The target was a MarR family transcriptional regulator from Burkholderiaceae. The binding site lay mainly on two helical stretches and combined nonpolar and charged side chains.

Target sequence: MSNTASTTDSILEFMSFRLNRLCEMTKSSASGFYEREFGIGLRELRVLRFAGLEPGLTLTRLIELVLLEKTVTSKLVTALAKRGLLRREVGEADARQLNLYLTAAGEALVARTYQRGDMLEKMFLSVLTEAEVQTLDRCIDKLTAALIEHQQGADAQAG

Starting 91-residue minibinder: MSARRRRRGSFLYQFFFYLQNGPPNDERYYEVLDQLMDAFEENDDERFDRLFNENYDLIESFFDEVAEYLERNGEGDRAARALDMFRDFAQ

Here is the predicted structure of the unmutated complex.
């Protein structure tokens, strides 16, 4: 006879575990959508969005912003440049520095992803009333602010 | 957002979710979903209702297929909920 029900039930009751699970599910659905609509994954989209936010940003700056490993980020940049969505320029002051820009195609793609992303978020949040959305928004802000002040890791047990 | 718009958004998200994560994979399902999402984005209730009614049989077939898949995978409770959601929305 298994004792797994009591242990599994215990971990499944933690709010931090449930929040992580919700995030994973929403990311999975969004990833499939962006792949089908645009032929890009969430990591590629993040790179493109930051390059649009900071035209001319260096690869070093991009690595800091996207929170991915350096080699992974470099490979994504190379692939996106090969697809004509991103372009690289050698820095004028330092030939070893690369400055990153969206191409016209990259700009158009990023703009469309914001439009479709906003729609998807509205569809998802439609299971909540307006008051519930506002309360959720405030709760997220409060918890986020507390975590920033304490600088603690992502351990669900520590939350 | 009105209660009717919230019902449409919730329905659309479930249609979207199953299409992204389920076995039904017919281009016609994607085309109908895209049209309904466009009407929802534009807050065009009349066009949404017209598109839904015009494509009723296709949408129903999609949810029947979802339910069959879920049942075969031992998720009968989810299958029943998906069909109930569709029927409740359709009335």
């Amino acid at each position: 006879m298994s004792n797994t029900a009591s242990t599994t039930d215990s971990i499944l009751e933690f709010m931090s575990f449930r929040l992580n699970r919700l995030c994973e599910m929403t990311k999975s659905s969004a990833s499939g959508f962006y792949e089908r609509e645009f032929g890009i994954g969430l990591r590629e989209l993040r790179v493109l969005r930051f390059a649009g936010l900071e035209p001319g940003l260096t690869l070093t700056r991009l690595i800091e912003l996207v929170l991915l490993e350096k080699t992974v980020t470099s490979k994504l940049v190379t692939a996106l440049a090969k697809r004509g969505l991103l372009r690289r320029e050698v820095g004028e002051a330092d030939a070893r520095q690369l400055n990153l820009y969206l191409t016209a195609a990259g700009e158009a793609l990023v703009a469309r992803t914001y439009q479709r992303g906003d729609m998807l978020e509205k569809m998802f949040l439609s299971v909540l009333t307006e008051a519930e959305v506002q309360t959720l928004d405030r709760c997220i802000d409060k918890l986020t602010a507390a975590l920033i002040e304490h600088q603690q890791g992502a351990d669900a047990q520590a939350g | 957002m009105s209660a009717r718009r919230r019902r449409r958004g919730s329905f659309l998200y479930q249609f979207f979710f199953y299409l992204q994560n389920g076995p039904p994979n017919d281009e016609r399902y994607y085309e109908v979903l895209d049209q309904l999402m466009d009407a929802f984005e534009e807050n065009d209730d009349e066009r949404f209702d017209r598109l839904f009614n015009e494509n009723y049989d296709l949408i129903e077939s999609f949810f029947d297929e979802v339910a069959e898949y879920l049942e075969r995978n031992g998720e009968g409770d989810r299958a029943a909920r998906a069909l109930d959601m569709f029927r409740d929305f359709a009335q």

All structures and binding effects were calculated, with none measured experimentally. Each variant was built from and compared with the incumbent, the best design up to that point. Changed residues belong to the binder, and their contact partners to the target.

In p.Gly9Ala/p.Glu41Val, the glycine had grazed target Met123 and Ser126, while the glutamate had paired with Arg116 and rested on Met119. Predicted affinity was much lower, and no reliable complex emerged. Losing the salt bridge or crowding position 9 may have been responsible.

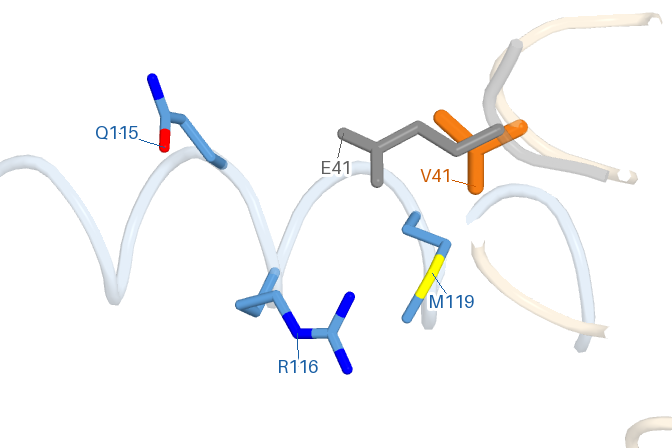
The change p.Glu41Val, overlaid on the earlier pose near Arg116 and Met119, with the old side chain gray, the new one orange and target residues blue. Dashes in these pictures mark polar contacts in a single prediction; only those that persist from model to model count as bonds in the text.

Variant p.Tyr13Arg/p.Phe40Gln replaced two rings that lay against target Met123, the tyrosine also reaching Phe124. Predicted affinity fell steeply. The binder could not be placed with confidence, plausibly because polar groups suited this greasy patch poorly.

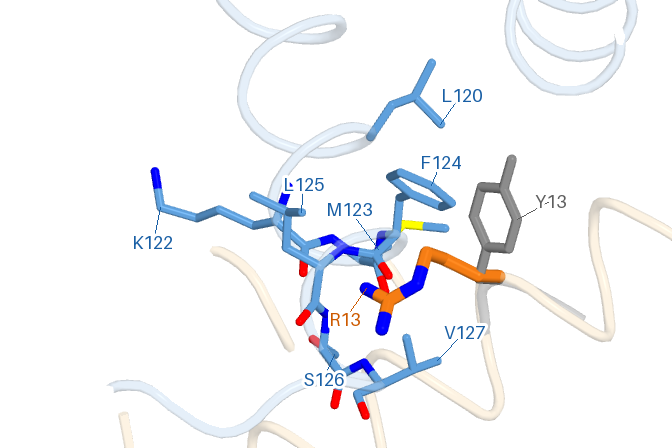
The change p.Tyr13Arg, overlaid on the earlier pose near target Met123 and Phe124.

Before p.Met1Gln/p.Asp34Leu, the methionine had brushed target Lys122, Ser126 and Glu130, and the aspartate had bridged to Arg116 while lying near Glu37. Predicted affinity was higher, and this variant became the incumbent. Leu34 packed against target Phe33, whereas Gln1 only skimmed Glu130. Nonpolar contact and relief of repulsion from Glu37 probably outweighed the lost salt bridge, although neither change was tested alone.

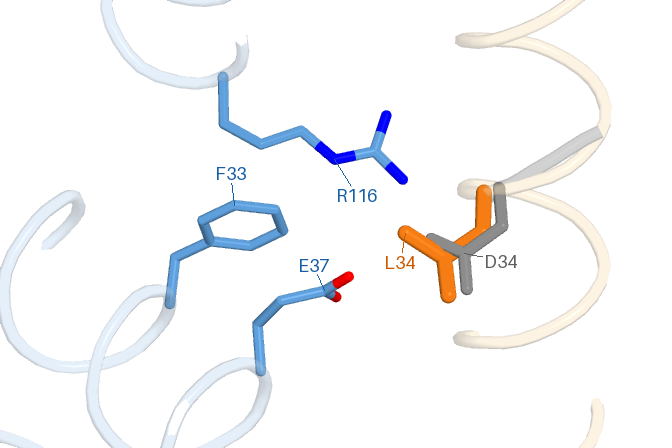
The change p.Asp34Leu beside target Phe33, Glu37 and Arg116.

Variant p.Tyr30Trp/p.Glu41Met altered a tyrosine that lay on target Arg36 and hydrogen-bonded to Glu37, and a glutamate now touching only Met119. The result was a far lower predicted affinity. Trp30 met Phe33 and Arg36, and Met41 met Asp118, Met119 and Lys122. This extra packing may not have repaid the missing hydrogen bond and contacts lost along the binder's first helix.

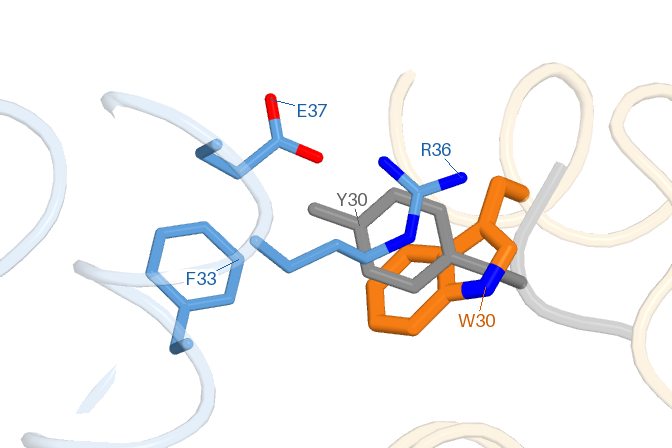
The change p.Tyr30Trp beside target Phe33, Arg36 and Glu37.

In p.Tyr13Met/p.Phe17Leu, the original rings had covered target Met123 and Phe124, and Met25, respectively. Predicted affinity dropped sharply. Met13 kept both partners, but Leu17 only grazed Ser29, and binder Asn21 lost its hydrogen bond to that serine. Aliphatic side chains apparently filled this surface less well.

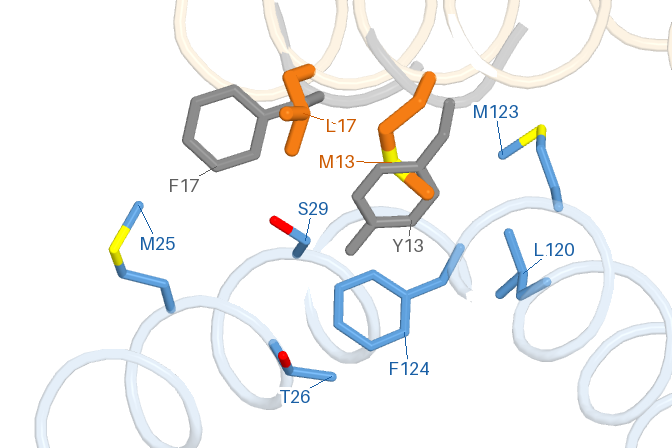
The changes p.Tyr13Met/p.Phe17Leu near target Met25, Ser29, Met123 and Phe124.

Variant p.Tyr13Thr/p.Glu41Ala shortened the tyrosine on target Met123 and Phe124 and the glutamate on Met119. It had a much lower predicted affinity. Thr13 retained only Phe124 and Ala41 scarcely reached Met119, suggesting a loss of packing that small gains elsewhere could not offset.

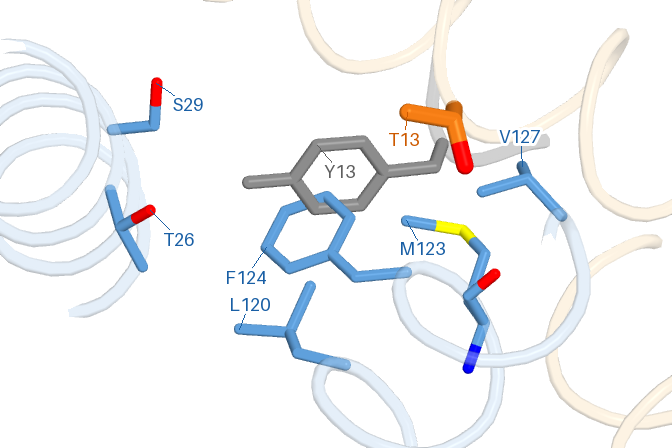
The change p.Tyr13Thr near target Met123 and Phe124.

With p.Tyr30Asp/p.Met37Phe, the residues replaced had engaged target Arg36 and Glu37, and Met119 and Met123, respectively. Predicted affinity was far lower, with no dependable binding mode. Asp30 might have repelled Glu37, or the rigid Phe37 might have fitted badly between the methionines.

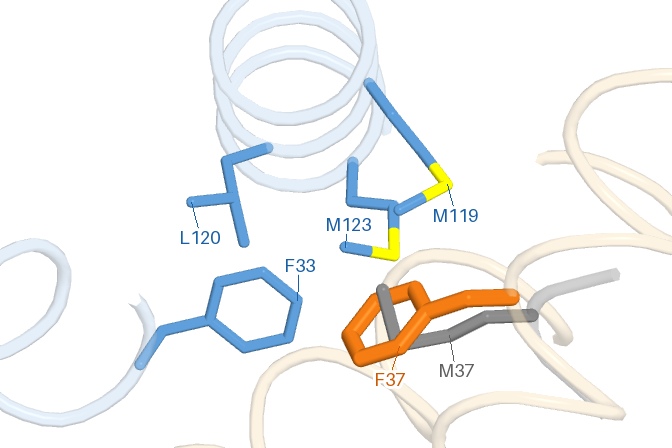
The change p.Met37Phe near target Met119 and Met123.

Variant p.Tyr30Arg/p.Leu34Ile changed the same tyrosine, on target Arg36 and Glu37, and the leucine on Phe33. Predicted affinity was lower. Arg30 stayed against Arg36 and formed a salt bridge with Glu37, but Ile34 made only glancing contacts. Looser packing or the proximity of two arginines may have outweighed the new ion pair.

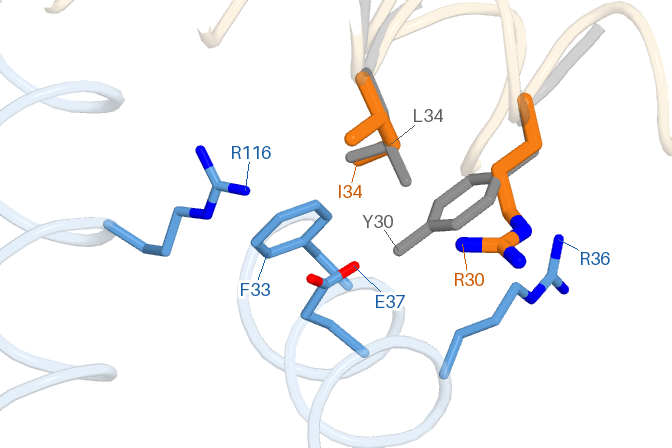
The changes p.Tyr30Arg/p.Leu34Ile beside target Phe33, Arg36 and Glu37.

Both tyrosines exchanged in p.Tyr13Trp/p.Tyr30Ile had contacted the target, the first at Met123 and Phe124, the second at Arg36 and Glu37. Predicted affinity declined. Trp13 kept its partners and Ile30 kept Arg36, but the hydrogen bond to Glu37 disappeared, as did binder Phe17's contact with Met25. Either loss could have contributed.

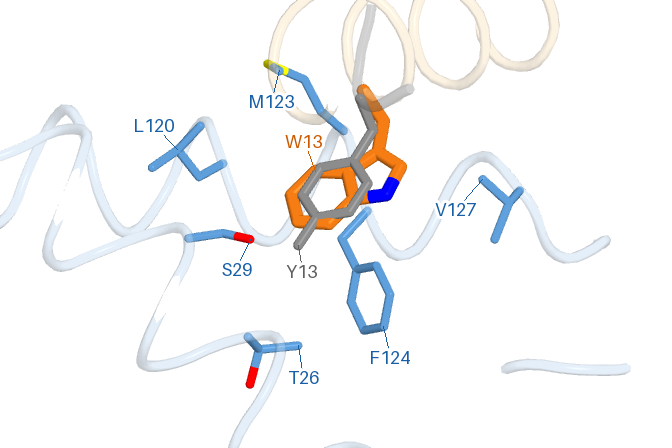
The change p.Tyr13Trp near target Met123 and Phe124.

In p.Phe16Tyr/p.Leu34Ile, the phenylalanine had packed against target Ser29, Phe33 and Leu120, and the leucine against Phe33. Predicted affinity was essentially unchanged, so the incumbent stayed. Tyr16 added Met123 and hydrogen bonds to the backbone of Ser29 and Ala30, while Ile34 retained Phe33. The contacts did not explain the lack of gain.

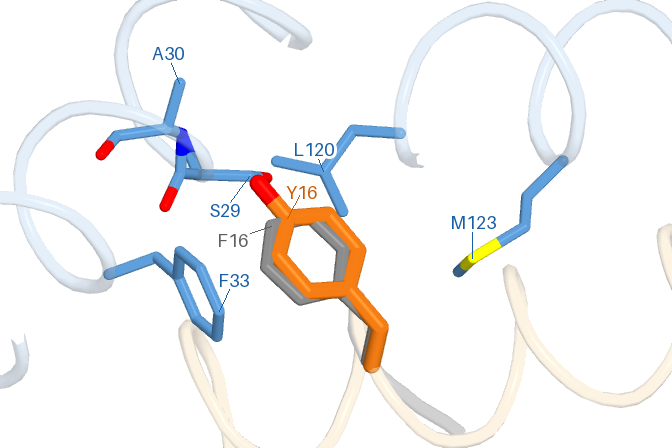
The change p.Phe16Tyr among target Ser29, Ala30, Phe33, Leu120 and Met123.

Variant p.Gly9Asp/p.Glu27Phe replaced the glycine near target Met123 and Ser126 and a glutamate paired with Arg36. A large fall in predicted affinity followed, and the pose was uncertain. Removing the salt bridge or pushing a side chain into tight space at position 9 could account for this.

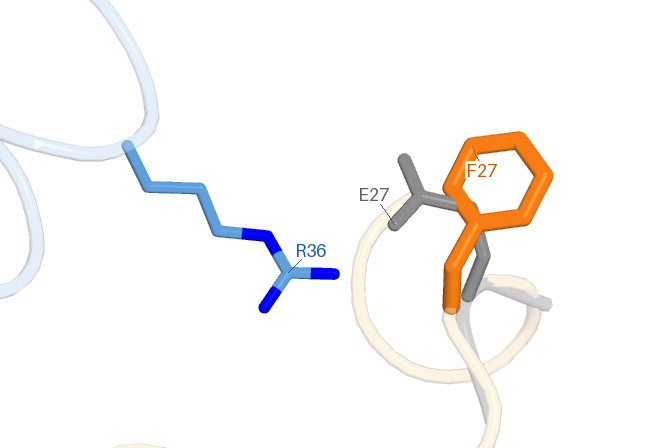
The change p.Glu27Phe, overlaid on the earlier pose beside target Arg36.

Before p.Leu12Gln/p.Gln20Val, the leucine had touched target Met123, and the glutamine had lain on Ser29 and Phe33, hydrogen-bonding to the latter's backbone. Predicted affinity was much lower, and no credible complex formed. Gln12 presumably matched the methionine poorly, and valine's side chain could not supply the hydrogen bond.

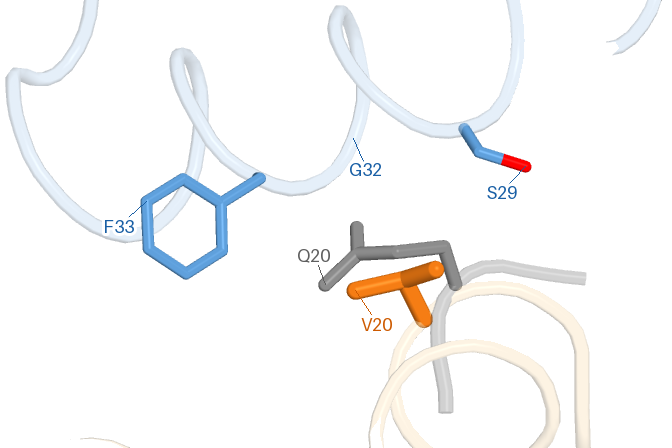
The change p.Gln20Val near target Ser29, Gly32 and Phe33.

Variant p.Arg6Gln/p.Glu41Asn altered residues resting on target Thr129 and Met119, respectively. Predicted affinity decreased greatly. Gln6 hydrogen-bonded to the Leu128 backbone instead, Asn41 kept Met119, and binder Ser10 left Ser126. These modest shifts did not account for so large an effect.

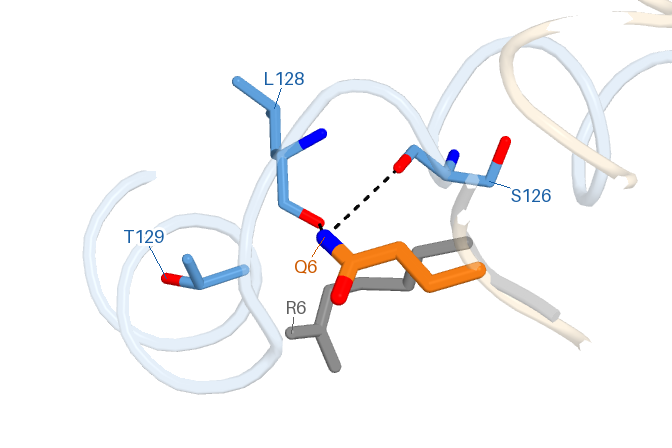
The change p.Arg6Gln near target Ser126, Leu128 and Thr129.

In p.Phe16Thr/p.Phe40Ser, the first ring had contacted target Ser29, Phe33 and Leu120, and the second Met123. Predicted affinity was far lower, without a trustworthy pose. Small polar side chains probably left the nonpolar surface uncovered.

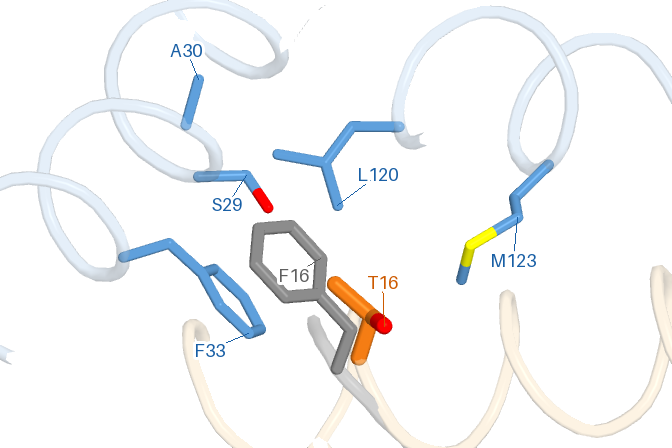
The change p.Phe16Thr near target Ser29, Phe33 and Leu120.

Variant p.Gln20Trp/p.Glu27Trp replaced the glutamine on target Ser29 and Phe33 and the glutamate paired with Arg36. Here predicted affinity fell heavily, and the binder's placement was unresolved. The indoles may have been too bulky, and neither could replace the salt bridge.

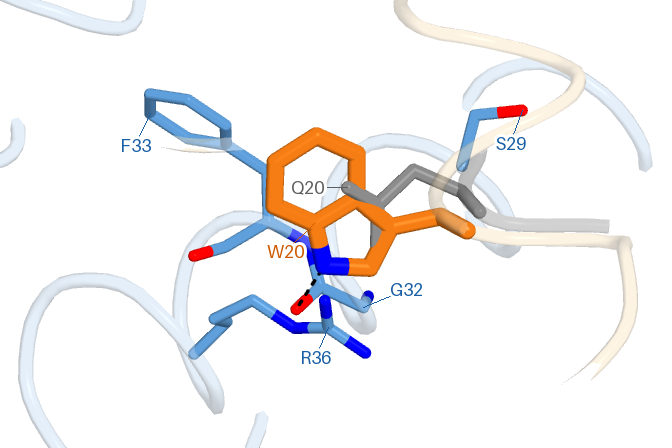
The change p.Gln20Trp near target Ser29, Phe33 and Arg36.

With p.Gln20Tyr/p.Asn25Ser, that glutamine on target Ser29 and Phe33 was changed alongside a loop asparagine lacking any stable partner. Predicted affinity rose, making this the incumbent. Tyr20 packed against Phe33, Arg36 and Glu37 and hydrogen-bonded to Glu37, while binder Asn21 gained a hydrogen bond to Ser28. Ser25 made no lasting contact, so the tyrosine's ring and hydroxyl were the likelier, though unisolated, cause.

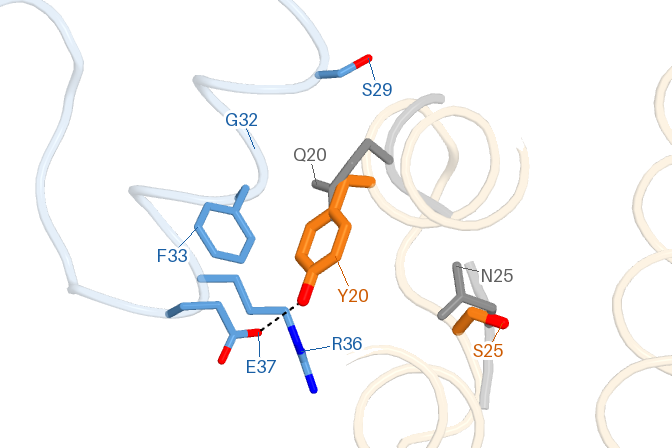
The changes p.Gln20Tyr/p.Asn25Ser, shown with target Phe33, Arg36 and Glu37.

Variant p.Gly9His/p.Met37Ile changed the glycine near target Met123 and Ser126 and the methionine on Met119 and Met123. Predicted affinity was much lower, and no convincing pose remained. Histidine may have crowded the interface, or branched isoleucine may have lacked methionine's flexible reach.

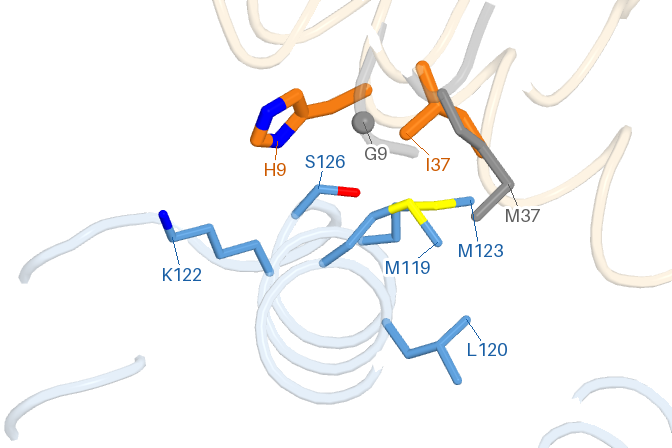
The changes p.Gly9His/p.Met37Ile near target Met119, Met123 and Ser126.

In p.Phe16Tyr/p.Phe40Trp, the original rings had lain on target Ser29, Phe33 and Leu120, and on Met123, respectively. Predicted affinity was higher, and both changes were kept. Tyr16 preserved its packing and hydrogen-bonded to the Ser29 side chain and the backbone of Ser29 and Ala30. Trp40 spanned Lys122 and Met123. Since Tyr16 had earlier brought no net gain alongside Ile34, the larger indole may have mattered, but the contributions were not separated.

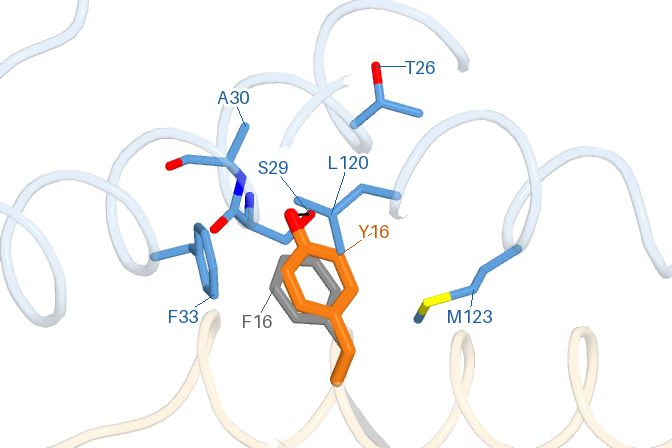
The change p.Phe16Tyr among target Ser29, Ala30, Phe33 and Leu120.

This variant was the best overall, with a confidently modelled interface and much higher predicted affinity than the start. It carried p.Met1Gln/p.Phe16Tyr/p.Gln20Tyr/p.Asn25Ser/p.Asp34Leu/p.Phe40Trp.

Final sequence: QSARRRRRGSFLYQFYFYLYNGPPSDERYYEVLLQLMDAWEENDDERFDRLFNENYDLIESFFDEVAEYLERNGEGDRAARALDMFRDFAQ

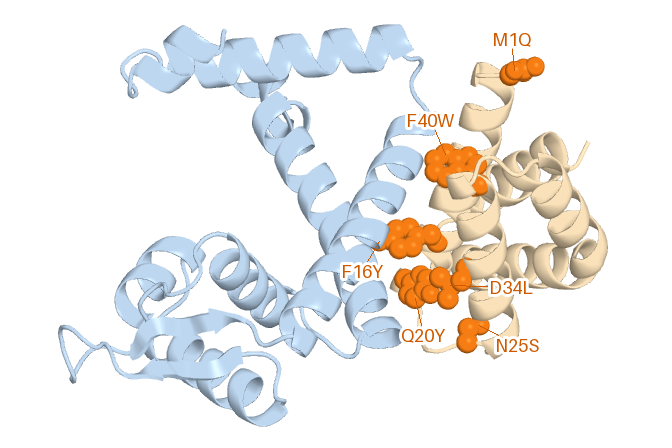
The final complex, with the target pale blue, the binder pale orange and side chains differing from the start as orange spheres.

Overall, the predictions favored covering target Met119, Met123 and Phe124 with large nonpolar or aromatic side chains: binder Leu12, Tyr13, Met37 and Trp40. On the other target helix, they favored Phe17 against Met25 and tyrosines at binder positions 16 and 20, which combined packing on Phe33 with hydrogen bonds. Binder Glu27 and Tyr30 engaged target Arg36, and Asp38 paired with Arg116. Leucine appeared preferable to aspartate at position 34, although its Phe33 contact was absent from the final model.

The predictions disfavored variants that shrank the interface rings, put polar groups on the methionine patch, enlarged binder Gly9, or replaced Glu27, Tyr30, Met37 or Glu41. Because changes always came in pairs, each single-position preference remained an inference.